# Side-chain recognition between a minibinder and a bacterial response regulator

The target is a bacterial response regulator, or possibly one domain of it.

Target sequence: MKRVLMIDDEKEFCMVVKQNLEMKGDYRVDIATDGKSGIAAALHHKPDLILLDIIMPGMGGFDVLRELKNKRETTSIPVIMLTAVGSEEAKEKALGLYDEDYVVKPVLLSDLDAKIRTVLSRRF

Starting binder sequence: PPKSFIVKDLDAIKALVKEKLGAKYADQPIKETVDEADGFTKYSQSAPADPDEPDIADNPNGYTANAFVGKLDDGSFFFLAIQEKPNN

Co-folded model of the target and the binder:
């Protein structure tokens, strides 16, 4: 069973993703609805993968990603960035600063599952 | 406030399903399911099995497209996710 941490302030979206990923028992999904609690959850749960929304109030997704990459305990955890259509500037920043995978909203849940499996297979 | 896409109406939801999953759902009846506990609404369209698809033996009853949304007070929606699953 793989542990996924989802860091996204849209709780309804988090619940849809959690229900979908947990359905077959392959994943346990933990949810953090802001950047600071997301970083704390990453340290506590030591997830196998993080889903990270780019645009959040307060501490945004790039700030969270920077913190995760700067901490020895979390720097190796793969991150999939979630981006909205029309956030091309945020997407370009992700590609220019970090070599992370991304998924564009609105999310097709099978594509998200396939991306998670692909990212996890690169490490195991 | 939600950061998901705002779509005007049910026809816009159907258009997104068609864009992501193809035309097989376009003329299918749509069913609403409300998940009050988790705060979203699901719109479902089912398509029959296509006997020419290579997975027909594993999915003999066709597929269902699910669109997950939140409802806004003005009758529009904020769009959360799309799913396609077999109809076992």
């Amino acid at each position: 069973m793989k542990r996924v941490l989802m860091i996204d302030d849209e709780k309804e979206f988090c619940m849809v993703v959690k229900q979908n990923l947990e359905m077959k028992g392959d994943y346990r999904v933990d949810i953090a609805t802001d950047g600071k609690s997301g970083i704390a959850a990453a340290l506590h749960h030591k997830p196998d993968l993080i889903l990270l929304d780019i645009i959040m109030p307060g501490m945004g997704g790039f700030d969270v990603l920077r913190e995760l990459k700067n901490k020895r305990e979390t720097t190796s955890i793969p991150v999939i960035m979630l981006t909205a259509v029309g956030s091309e500037e945020a997407k370009e920043k992700a590609l220019g600063l970090y070599d992370e995978d991304y998924v564009v909203k609105p999310v097709l849940l099978s594509d998200l599952d396939a991306k998670i499996r692909t990212v996890l297979s690169r490490r195991f | 406030p939600p950061k998901s896409f705002i779509v005007k109406d049910l026809d816009a939801i159907k258009a997104l399903v068609k864009e992501k999953l193809g035309a097989k759902y376009a003329d299918q009846p749509i069913k609403e399911t409300v998940d009050e506990a988790d705060g979203f609404t699901k719109y479902s369209q089912s398509a029959p099995a296509d006997p020419d698809e290579p997975d027909i033996a594993d999915n003999p009853n066709g597929y269902t497209a699910n669109a997950f949304v939140g409802k806004l007070d003005d009758g529009s929606f904020f769009f959360l996710a799309i799913q396609e699953k077999p109809n076992n």

All structures and binding effects described here are computed predictions, not measurements.

## 1. D38->S + G39->A

In the D38->S + G39->A mutant, predicted recognition of the target is poorer than in the starting binder, the first reference. A loop loses an acid and strand 2 gains a methyl group. Neither binder has a reliable bound model, so contacts cannot explain the difference.

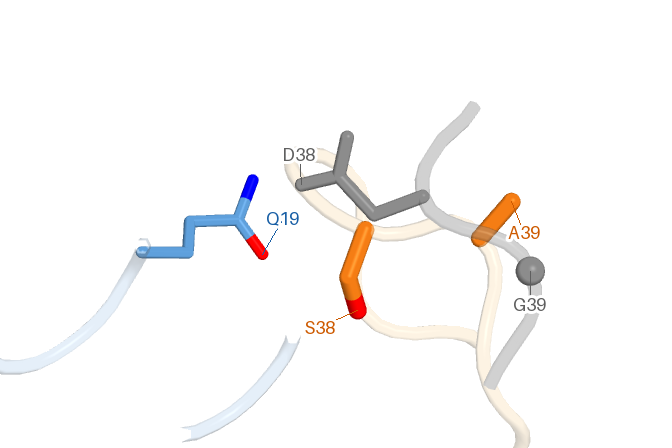
D38->S + G39->A near target Q19, with the reference overlaid on the mutant's pose; old side chains are gray, new ones orange and target residues blue. Throughout, dashed lines are the polar contacts of just the one model drawn; the text counts only contacts that most of the models share.

## 2. F5->I + L21->F

With F5->I + L21->F, the binder's modelled hold on the target is weaker. An aromatic ring leaves the N-terminal loop and another appears in helix 1, but the binding mode remains undefined.

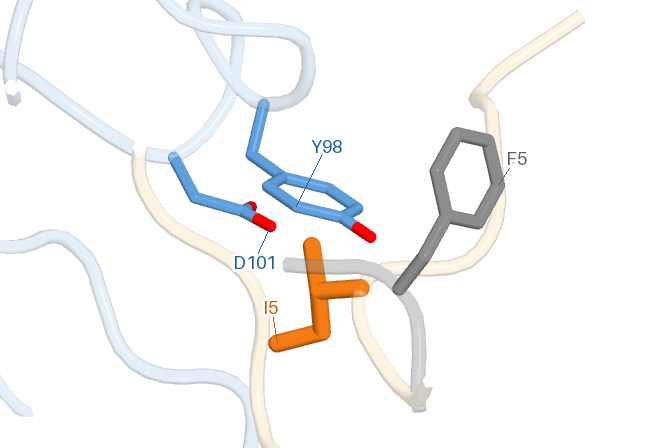
F5->I near target Y98 and D101, with the reference overlaid on the mutant's pose.

## 3. F40->L + A81->I

F40->L + A81->I leaves a weaker predicted binder. Hydrophobic bulk shrinks on strand 2 and grows on strand 4. Without a dependable complex, neither change can be singled out.

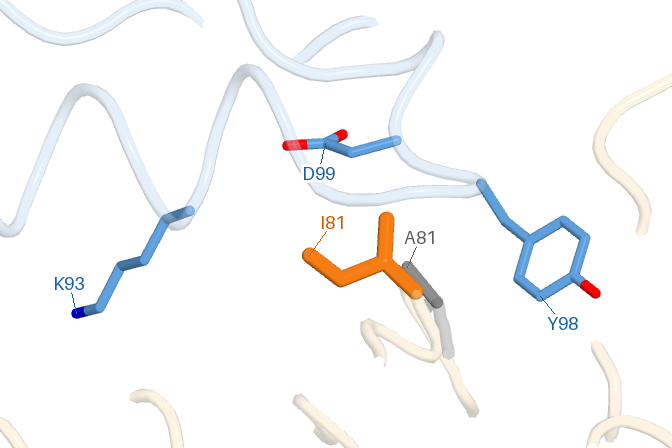
A81->I near target K93, Y98 and D99, with the reference overlaid on the mutant's pose.

## 4. K3->N + F5->Y

Consider K3->N + F5->Y, which hurts predicted binding. The N-terminal loop gives up a positive charge and acquires a phenolic hydroxyl, still without a settled place on the target.

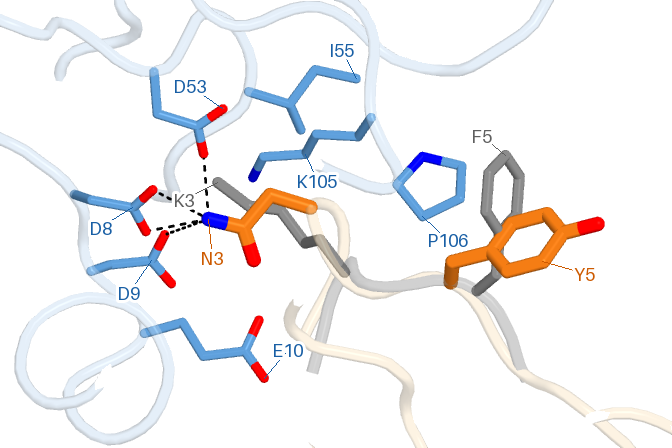
K3->N + F5->Y among target D9, E10, D53, I55 and P106.

## 5. D38->S + I82->L

In the D38->S + I82->L mutant, computed recognition is poorer. Removing the loop's acid while shifting a side-chain branch on strand 4 leaves the docking uncertain.

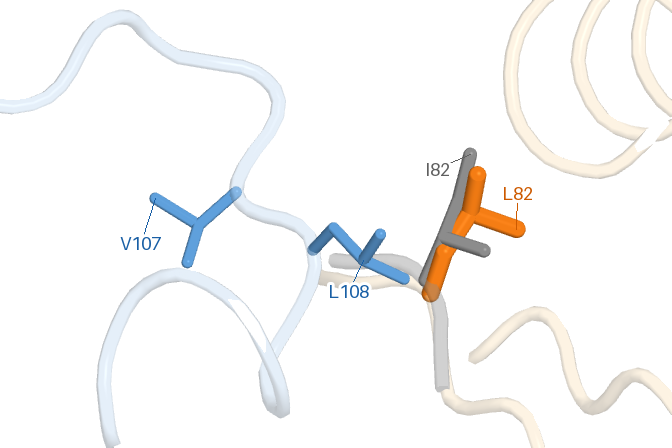
I82->L beside target V107 and L108.

## 6. K20->V + G39->R

With K20->V + G39->R, the expected hold on the target is weaker. Helix 1 loses a positive charge and strand 2 gains a bulky one, for which no target partner can be assigned with confidence.

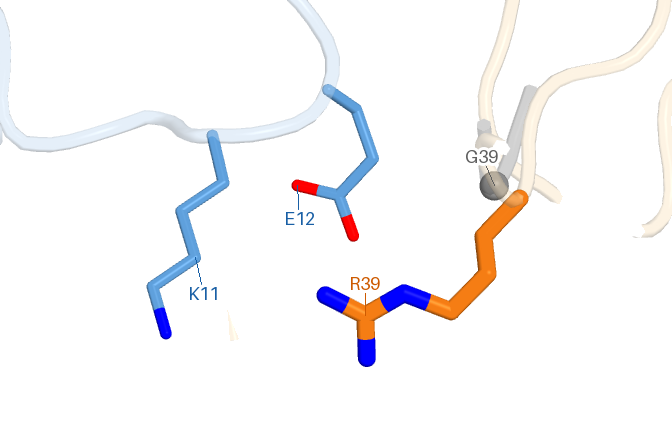
G39->R near target K11 and E12.

## 7. D38->E + L80->V

D38->E + L80->V yields a weaker binder in the model. The loop's acid is lengthened and a hydrophobic side chain on strand 4 shortened, though the unresolved complex offers no explanation.

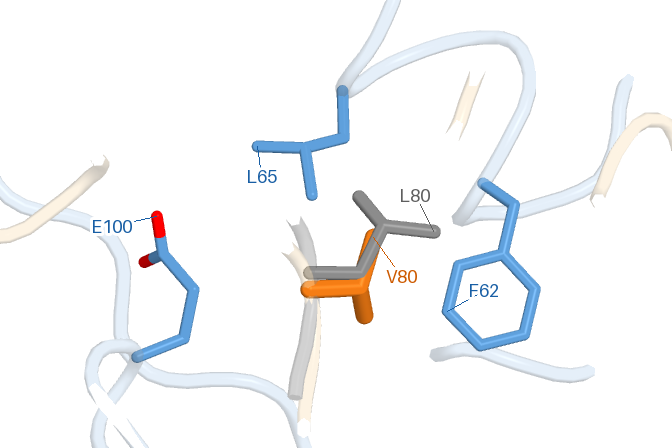
L80->V near target F62, L65 and E100, with the reference overlaid on the mutant's pose.

## 8. D38->A + F78->N

Take D38->A + F78->N, which greatly helps predicted binding and becomes the reference. The binder now adopts a definite position: its loop residue A38 rests against target M15, and N78 on strand 4 hydrogen-bonds to target E10.

A methyl group plausibly suits methionine better than a carboxylate does, while an amide offers glutamate a donor that phenylalanine lacks. The two contributions cannot be separated.

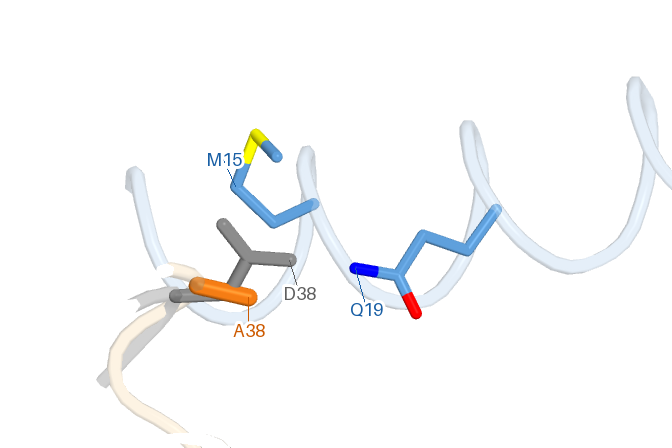
D38->A beside target M15 and Q19.

## 9. F40->M + I82->L

In the F40->M + I82->L mutant, predicted recognition is poorer. Like isoleucine, binder L82 touches target L108 and forms backbone hydrogen bonds with V107 and L109. Binder M40 keeps target V16 but loses Q19, and binder A38 and F68 part from target M15 and L109, respectively. The ring at position 40 may support this wider packing better than a flexible chain, although either mutation could be responsible.

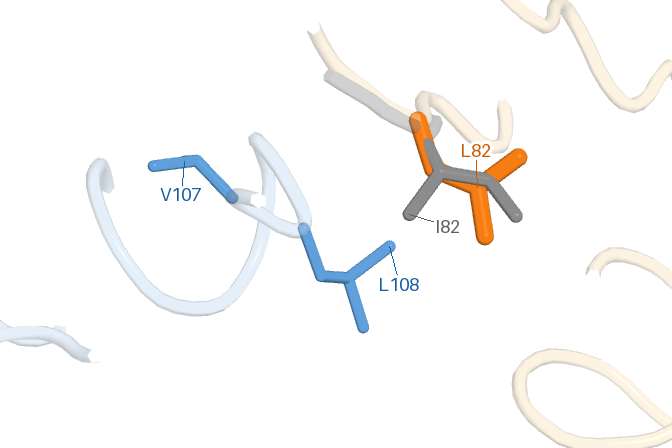
I82->L alongside target V107 and L108.

## 10. F5->R + F68->N

With F5->R + F68->N, the computed hold is far weaker. In the reference, binder F5 lies against target P106, and F68 on strand 3 covers target V16 and L109. The mutant has no reliable placement, probably because charged and polar groups match these nonpolar surfaces poorly.

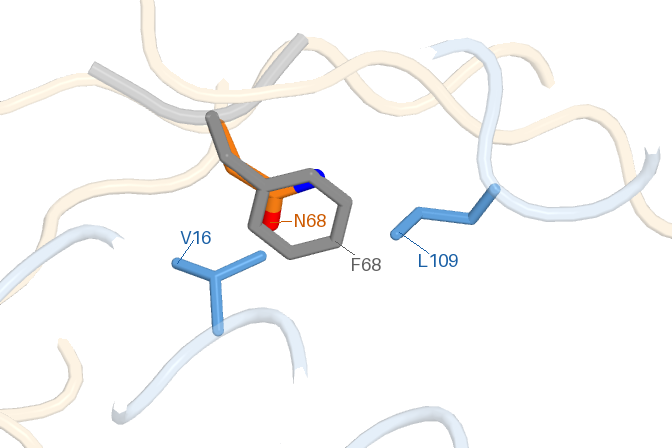
F68->N near target V16 and L109.

## 11. F79->I + A81->I

F79->I + A81->I leaves a far weaker predicted binder, with no well-defined complex. In the reference, these strand 4 residues meet target P106 and L109, respectively. Isoleucine may crowd a space that fits A81, but this pair alone cannot distinguish that effect from losing the F79 ring.

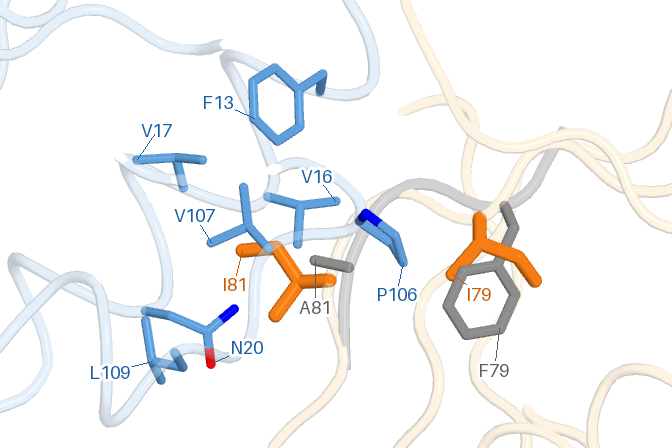
F79->I + A81->I among target F13, V16, P106 and L109.

## 12. P2->Y + A38->S

Consider P2->Y + A38->S, which severely hurts predicted binding. In the reference, binder P2 only grazes target A84, while A38 contacts target M15; the mutant no longer docks convincingly. Tyrosine may disturb the N-terminal loop, or serine may be too polar a neighbour for methionine.

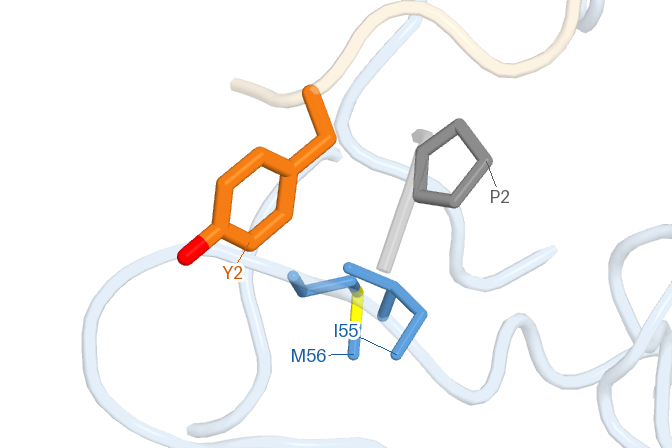
P2->Y near target I55 and M56, with the mutant overlaid on the reference's pose.

## 13. G39->V + F40->Y

In the G39->V + F40->Y mutant, modelled recognition is poorer. On strand 2, V39 presses against target E12, which glycine scarcely reaches. Binder Y40 retains packing with target V16 and Q19 and adds a hydrogen bond to Q19. However, binder A38 loses target M15, suggesting that the added bulk displaces the adjoining loop at a cost exceeding the gains.

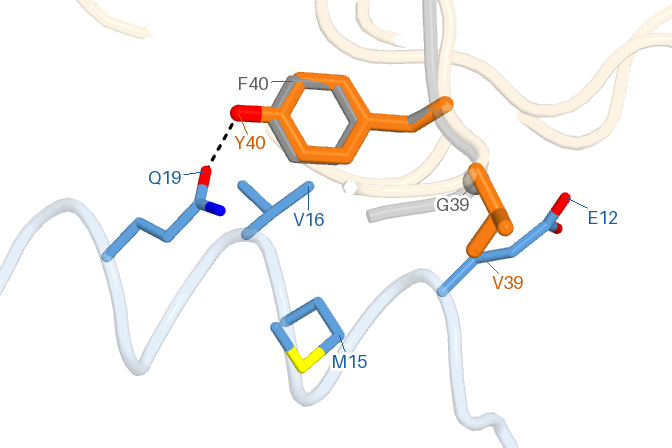
G39->V + F40->Y beside target E12, M15, V16 and Q19.

## 14. N78->K + F79->I

With N78->K + F79->I, the predicted hold is stronger, and this mutant becomes the reference. Binder K78 replaces the hydrogen bond to target E10 with a salt bridge. Binder I79 preserves the contact with target P106, and neighbouring L80 gains one with target V16.

Charge pairing is a likely contributor, though it is not isolated. Because F79->I is accommodated here, A81->I becomes the likelier source of trouble in mutant 11.

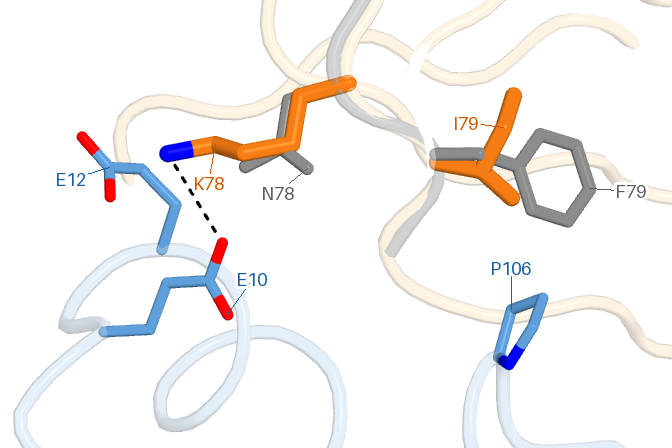
N78->K + F79->I with target E10, E12 and P106.

## 15. F5->L + G70->K

F5->L + G70->K makes a stronger predicted binder, and both mutations pass into the reference. Binder L5 still meets target P106, so that contact needs no aromatic ring. On strand 3, where G70 has no persistent partner, K70 lies along target E12 and forms a salt bridge with it. This added pairing plausibly explains the gain, although leucine may contribute.

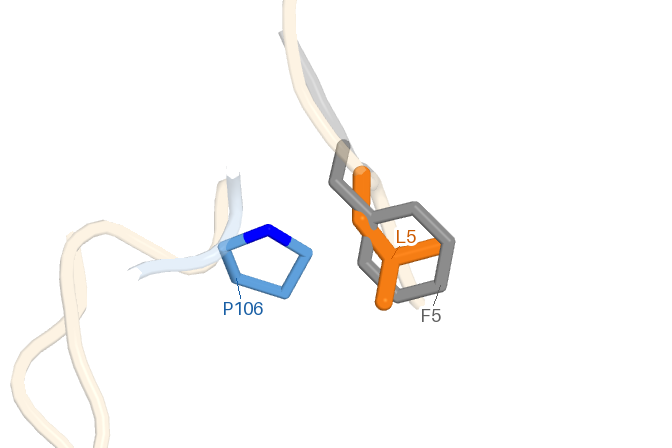
F5->L beside target P106.

## 16. K70->R + L80->M

Take K70->R + L80->M, which hurts predicted binding. Binder R70 maintains the packing and salt bridge with target E12. Binder M80 keeps target E12 and F13 and gains a backbone hydrogen bond to V107, but loses leucine's contact with V16.

Farther away, binder K3 loses its packing against target E10 and I55, and binder S4 its hydrogen bond to E10. Even conservative exchanges seem able to shift how the binder sits.

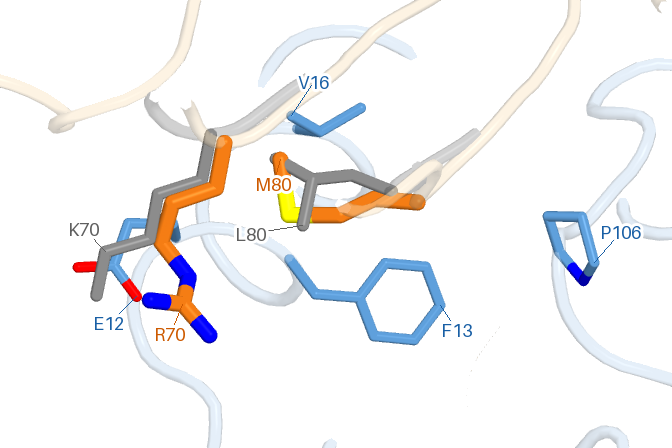
K70->R + L80->M among target E12, F13, V16 and P106.

## What the target asks of a binder

Mutant 15 is the best design overall, with predicted binding far better than at the start. It carries F5->L + D38->A + G70->K + F78->K + F79->I.

Final binder sequence: PPKSLIVKDLDAIKALVKEKLGAKYADQPIKETVDEAAGFTKYSQSAPADPDEPDIADNPNGYTANAFVKKLDDGSFKILAIQEKPNN

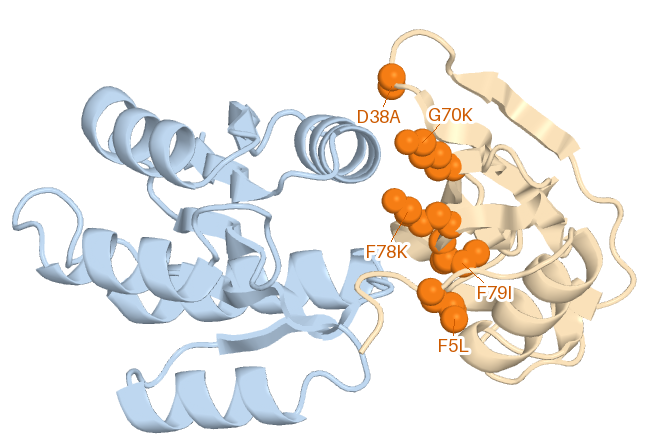
The whole final complex, with the target pale blue, the binder pale orange and side chains that differ from the start as orange spheres.

The predictions favor positive charges facing the target's acidic patch. Binder K78 pairs with target E10, binder K70 with target E12, and binder K3 with target D9 and D53.

They also favor closely fitted nonpolar side chains. Against the target helix bearing F13, M15, V16 and Q19, the binder presents a small A38, aromatic F40 and F68, and a branched L80. Binder L5 and I79 cover target P106, and the small binder A81 meets target L109. Binder I82 secures the strand through backbone hydrogen bonds to target V107 and L109.

Since the mutations come in pairs, what to avoid is an inference. The predictions disfavor acidic or polar residues at binder position 38, added bulk at 39 and 81, polar replacements at 5 and 68, and methionine at 40 or 80. An extra hydrogen bond appears to be poor compensation for packing lost elsewhere.